# Nanobody variants against acyl-CoA thioesterase

Target, acyl-CoA thioesterase: MNLEEKIQNSETHVFKVVFPKITNHHNTMFGGTVMEMMDEVAFMTATRFSRKRIVTVSSDKIDFKKPIPSGTLVELIGSIKHVGNTSVKVHVDIFTEKMYQEGRDLAVSGEFTLVSVDENGKPVSIK

Starting nanobody, numbered sequentially like the target: QVQLQESGGGLVQPGGSLRLSCAASGFTFDAIMMSWVRQAPGEGREWVSSIVATNGRSSYADSVKGRFTIARDNVKNTLYLLMDSLKSDDTAVYYCARVNLDGDRLYSSWGQGTQVTVSS

All structures and binding effects described here were computed, and none was measured.

## CDR2 and accompanying loop positions

S59L/Y107H lowered predicted affinity relative to the starting baseline. Binder S59 in CDR2 had hydrogen-bonded to the backbone of target G121, while binder Y107 in CDR3 only grazed target P123. The candidate could not be placed reliably. Losing the serine hydroxyl may have mattered, but the two mutations were not separated.

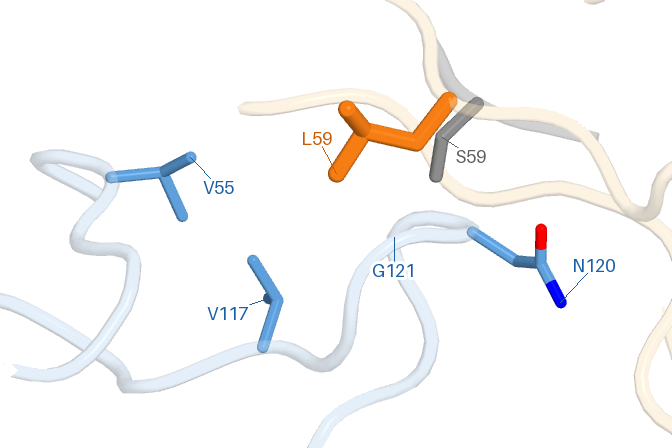
S59L near target V55, V117, N120 and G121, with the old side chain gray, the new one orange and target residues blue. These views use one predicted model apiece and draw its polar contacts as dashes; the text counts only contacts that most of the models share.

S50F/D104H weakened the modelled interaction. Binder S50 in CDR2 had lightly touched target G121 and P123, and binder D104 in CDR3 had brushed target N85. No dependable complex emerged, so crowding by the phenyl ring remained only a possibility.

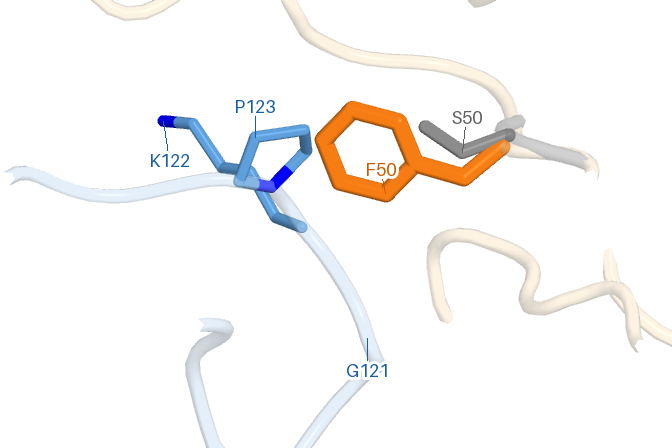
S50F overlaid on the baseline pose, beside target G121, K122 and P123.

Against the baseline, A31Y/S50L was predicted to be the weaker binder. Binder A31 in CDR1 had made marginal contact with target V57 and S58. Both mutations enlarged small residues close to the target, but the binding geometry was too uncertain to assign a cause.

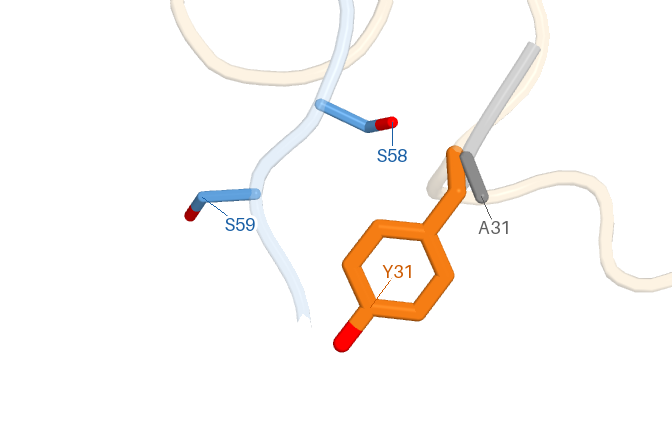
A31Y overlaid on the baseline pose, near target S58 and S59.

## CDR3 and CDR1 around target N85 and P123

Once N100F was made, the computed interaction was undermined. Binder N100 in CDR3 had hydrogen-bonded through its backbone to target T86. Phenylalanine retains those backbone atoms, so its bulk may have disturbed the loop, although no trustworthy structure was available to show this.

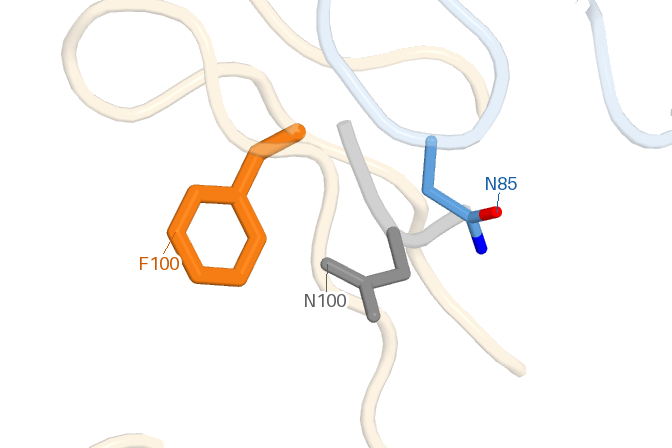
N100F superimposed on the baseline pose, with target N85.

R105T/Y107I reduced predicted affinity. The backbone of binder R105 had hydrogen-bonded to target N85, and the candidate's own contacts could not be established. Both new side chains branch near the backbone, which could have altered the shape of CDR3.

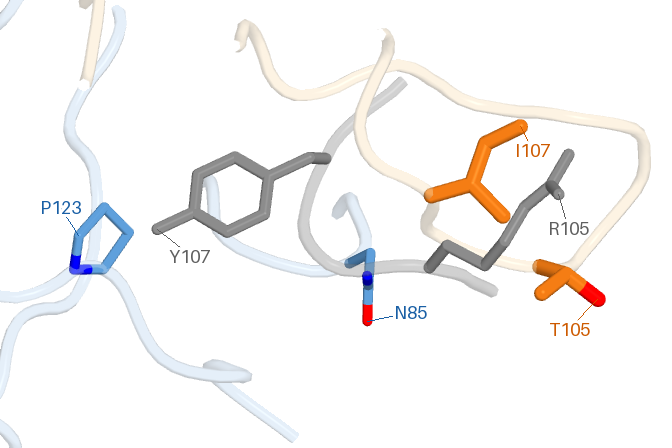
R105T/Y107I overlaid on the baseline pose, with target N85 and P123.

The computed effect of M33I/R105V was a weaker interaction. Binder M33 in CDR1 had rested against a hydrophobic patch formed by target V57, V115 and P123. The shorter isoleucine might span it less well, but the candidate's placement was unresolved and R105V could also have contributed.

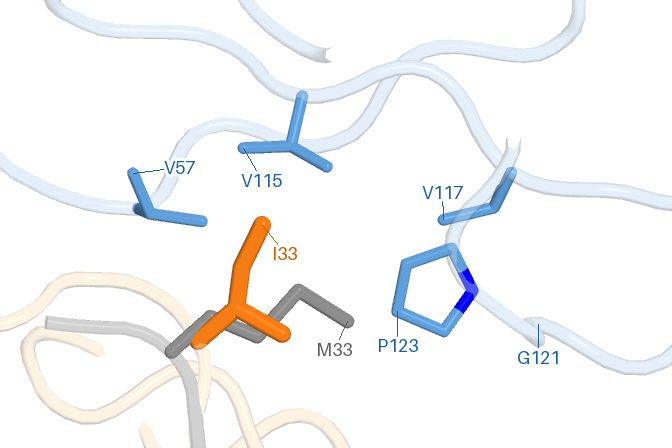
M33I superimposed on the baseline pose, near target V57, V115 and P123.

L106Y was expected to bind less tightly than the baseline, still the starting nanobody. Binder L106 in CDR3 had nestled against target T86, P123 and V124. A larger, more polar ring may have fitted poorly there, though the model did not settle on a binding mode.

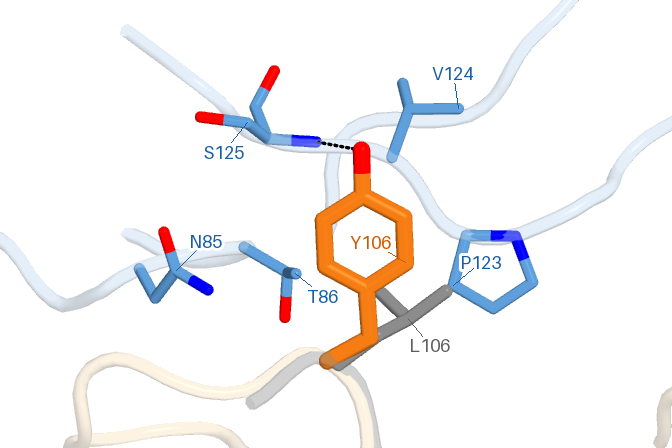
L106Y among target N85, T86, P123, V124 and S125.

## The target V55–S59 strand and G121 loop

With T54R/R105D in place, the predicted interaction was greatly strengthened, and this candidate became the baseline. Binder T54 in CDR2 had contacted target T56, V57 and S58, hydrogen-bonding to the backbone of the first. The longer arginine lay against target S58 and reached the backbone of target S59.

Binder D105 kept the backbone hydrogen bond to target N85 despite the charge reversal. Elsewhere, binder R57 gained contact with target V55, and binder L101 lost its backbone bond to target N85. Neither mutation could be credited alone.

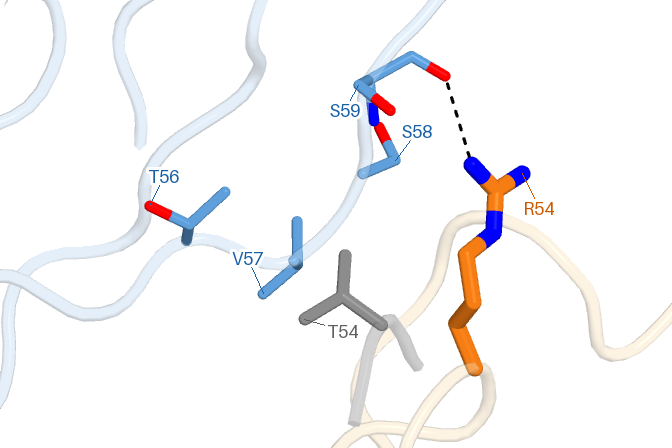
T54R alongside target T56, V57, S58 and S59.

S59R lowered computed affinity. The arginine lay against target N120 and G121 but lacked the serine's hydrogen bond to the G121 backbone. Binder M33 also lost contact with target P123, and binder R57 with target V55. A short hydrogen-bonding side chain appeared to suit this loop better.

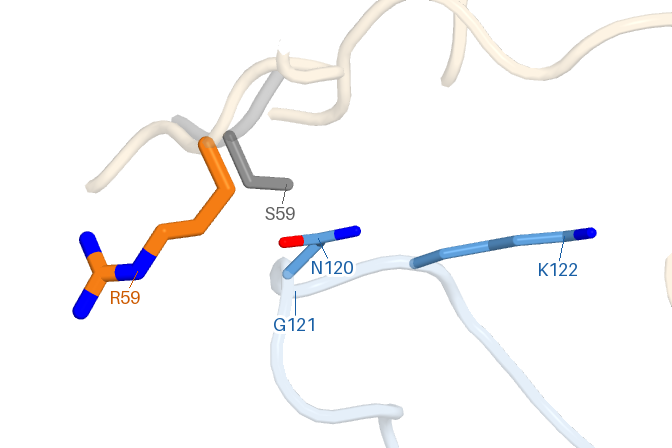
Binder mutation S59R beside target N120, G121 and K122.

I32A strengthened the modelled interaction and was carried forward. Binder I32 in CDR1 had no consistent target contact, and alanine only skimmed target V57, so direct contacts did not explain the gain. Reduced bulk may have helped the loop settle.

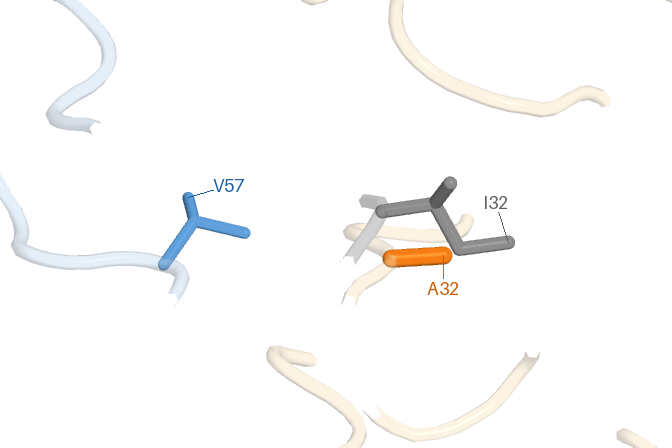
I32A near target V57.

Relative to this baseline, S50H was predicted to be a far weaker binder. Unlike the lightly touching serine, histidine pressed against target G121 and hydrogen-bonded to its backbone. However, binder S59 lost its own bond to that backbone, and binder M33 and R57 both lost contact with target V55. The ring apparently displaced more useful interactions than it supplied, consistent with the earlier candidates carrying bulky residues here.

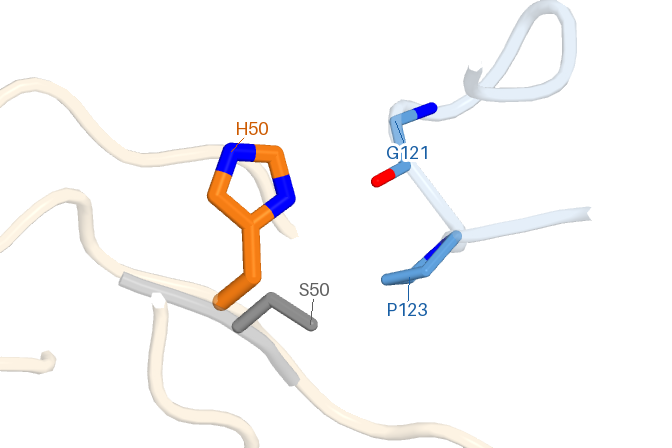
S50H beside target G121 and P123.

## The target H82–K89 region and nearby hydrophobic contacts

Once A32L/D102N was introduced, the computed interaction was severely undermined. Binder D102 in CDR3 had formed a salt bridge with target K89 in the baseline, whereas neutral asparagine only brushed target H82, S87 and K89. Binder L32 grazed target V57 as alanine had, and neighboring binder M33 lost contact with target V55. The lost charge, the restored bulk at position 32, or both could have been responsible.

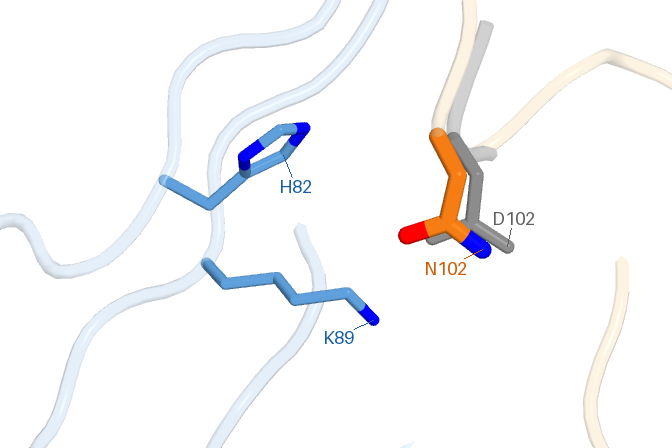
D102N with target H82 and K89.

N100D/L106V raised predicted affinity and became the baseline. Binder D100 gave up the backbone hydrogen bond to target T86, retaining only slight contact with that residue and target S87. The smaller binder V106 kept contact with target P123 but no longer leaned on target T86 or V124.

Meanwhile, binder L101 gained contact with target V57, and the backbone of binder D105 bonded to target T86. Binder D102 lost its salt bridge, and binder D104 lost a backbone bond to target N85. This exchange suggested a favorable resettling of CDR3, attributable only to the pair.

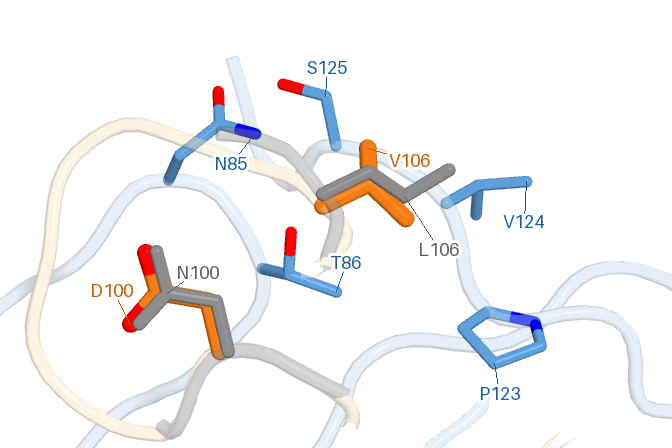
N100D/L106V with target N85, T86, P123, V124 and S125.

## CDR2 beside target V55 and V57

R57W/D104N left the modelled interaction about as strong as before and was not retained. Tryptophan preserved the arginine's contact with target V55 and added one with target G121, while binder residue 104 still only grazed target N85. The added contact brought no evident net benefit.

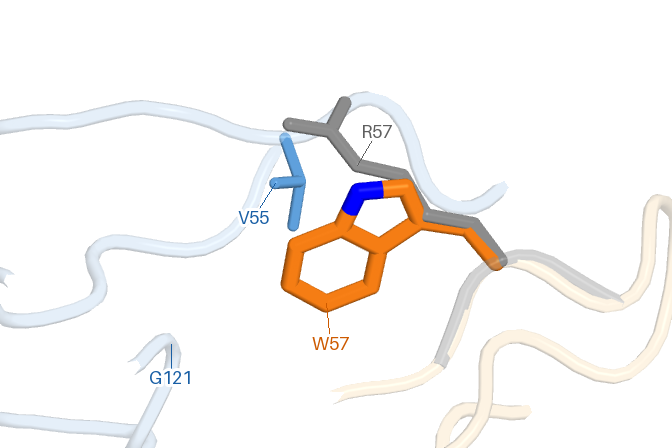
Binder mutation R57W near target V55 and G121.

Compared with the baseline, V52M/R54T was predicted to bind far more weakly. Binder M52 touched target V55 as well as V57. Binder R54 had by then only skimmed target V57 through S59, whereas threonine and neighboring binder A53 both hydrogen-bonded to the backbone of target V57. The salt bridge from binder D102 to target K89 also returned.

Against these gains, binder M33 and R57 lost contact with target V55, and binder V99 with target V115. The lost hydrophobic packing may have outweighed the new polar bonds, although neither mutation was tested alone.

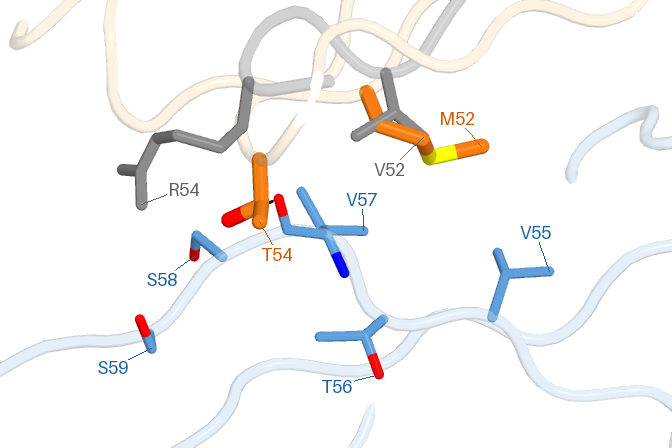
V52M/R54T along target V55, T56, V57, S58 and S59.

After R57N/D105E, predicted binding was essentially preserved, and the baseline was kept. Binder N57 made only slight contact with target V55, suggesting that the arginine's packing there was dispensable. Binder E105 retained the hydrogen bonds to target N85 and T86, plausibly because they came from its backbone.

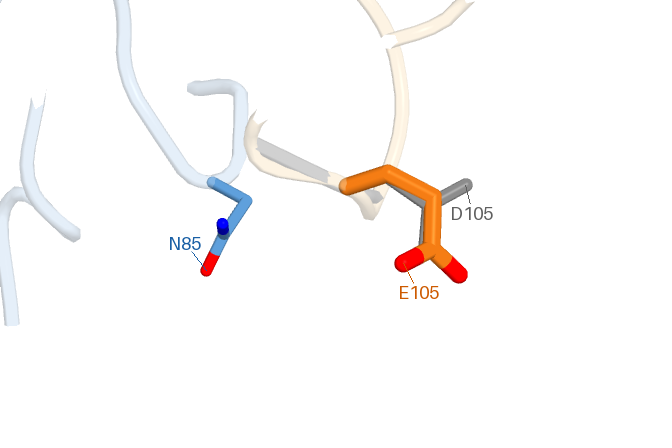
D105E beside target N85.

## The complete interface

The best design carried I32A/T54R/N100D/R105D/L106V. It was predicted to bind far better than the starting nanobody, and its interface was modelled with confidence.

Final sequence: QVQLQESGGGLVQPGGSLRLSCAASGFTFDAAMMSWVRQAPGEGREWVSSIVARNGRSSYADSVKGRFTIARDNVKNTLYLLMDSLKSDDTAVYYCARVDLDGDDVYSSWGQGTQVTVSS

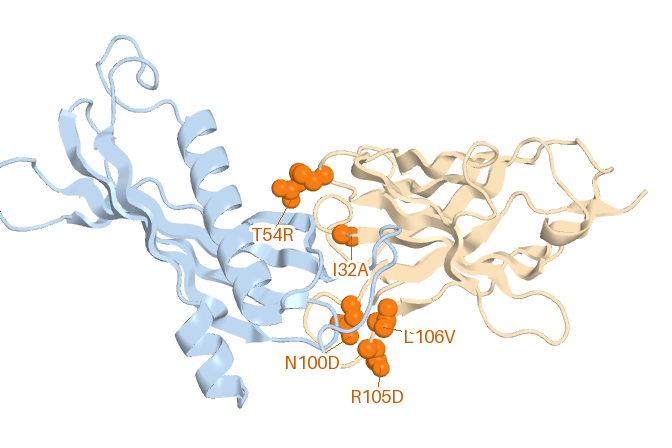
The final complex, with the target pale blue, the binder pale orange and side chains that differ from the start shown as orange spheres.

The predictions favored hydrophobic coverage of target V55, V57, V115 and P123, shared among binder M33, V52, V99, L101 and V106. Binder framework residue W47 lay along the target N120–P123 loop, where the small, polar binder S59 supplied a hydrogen bond. Binder L101, D102, G103 and D105 engaged target H82 and N85–S87 through backbone hydrogen bonds, so CDR3 shape appeared more important than the salt bridge to target K89.

On the binder, the models preferred alanine at 32, serine at 50 and 59, arginine at 54 alongside an acidic residue at 105, and aspartate at 100 paired with valine at 106. Position 57 tolerated quite different side chains. The predictions disfavored bulk at 32, 50 and 59, aromatic rings at 100 and 106, and new hydrogen bonds gained at the expense of the hydrophobic contacts around binder M33.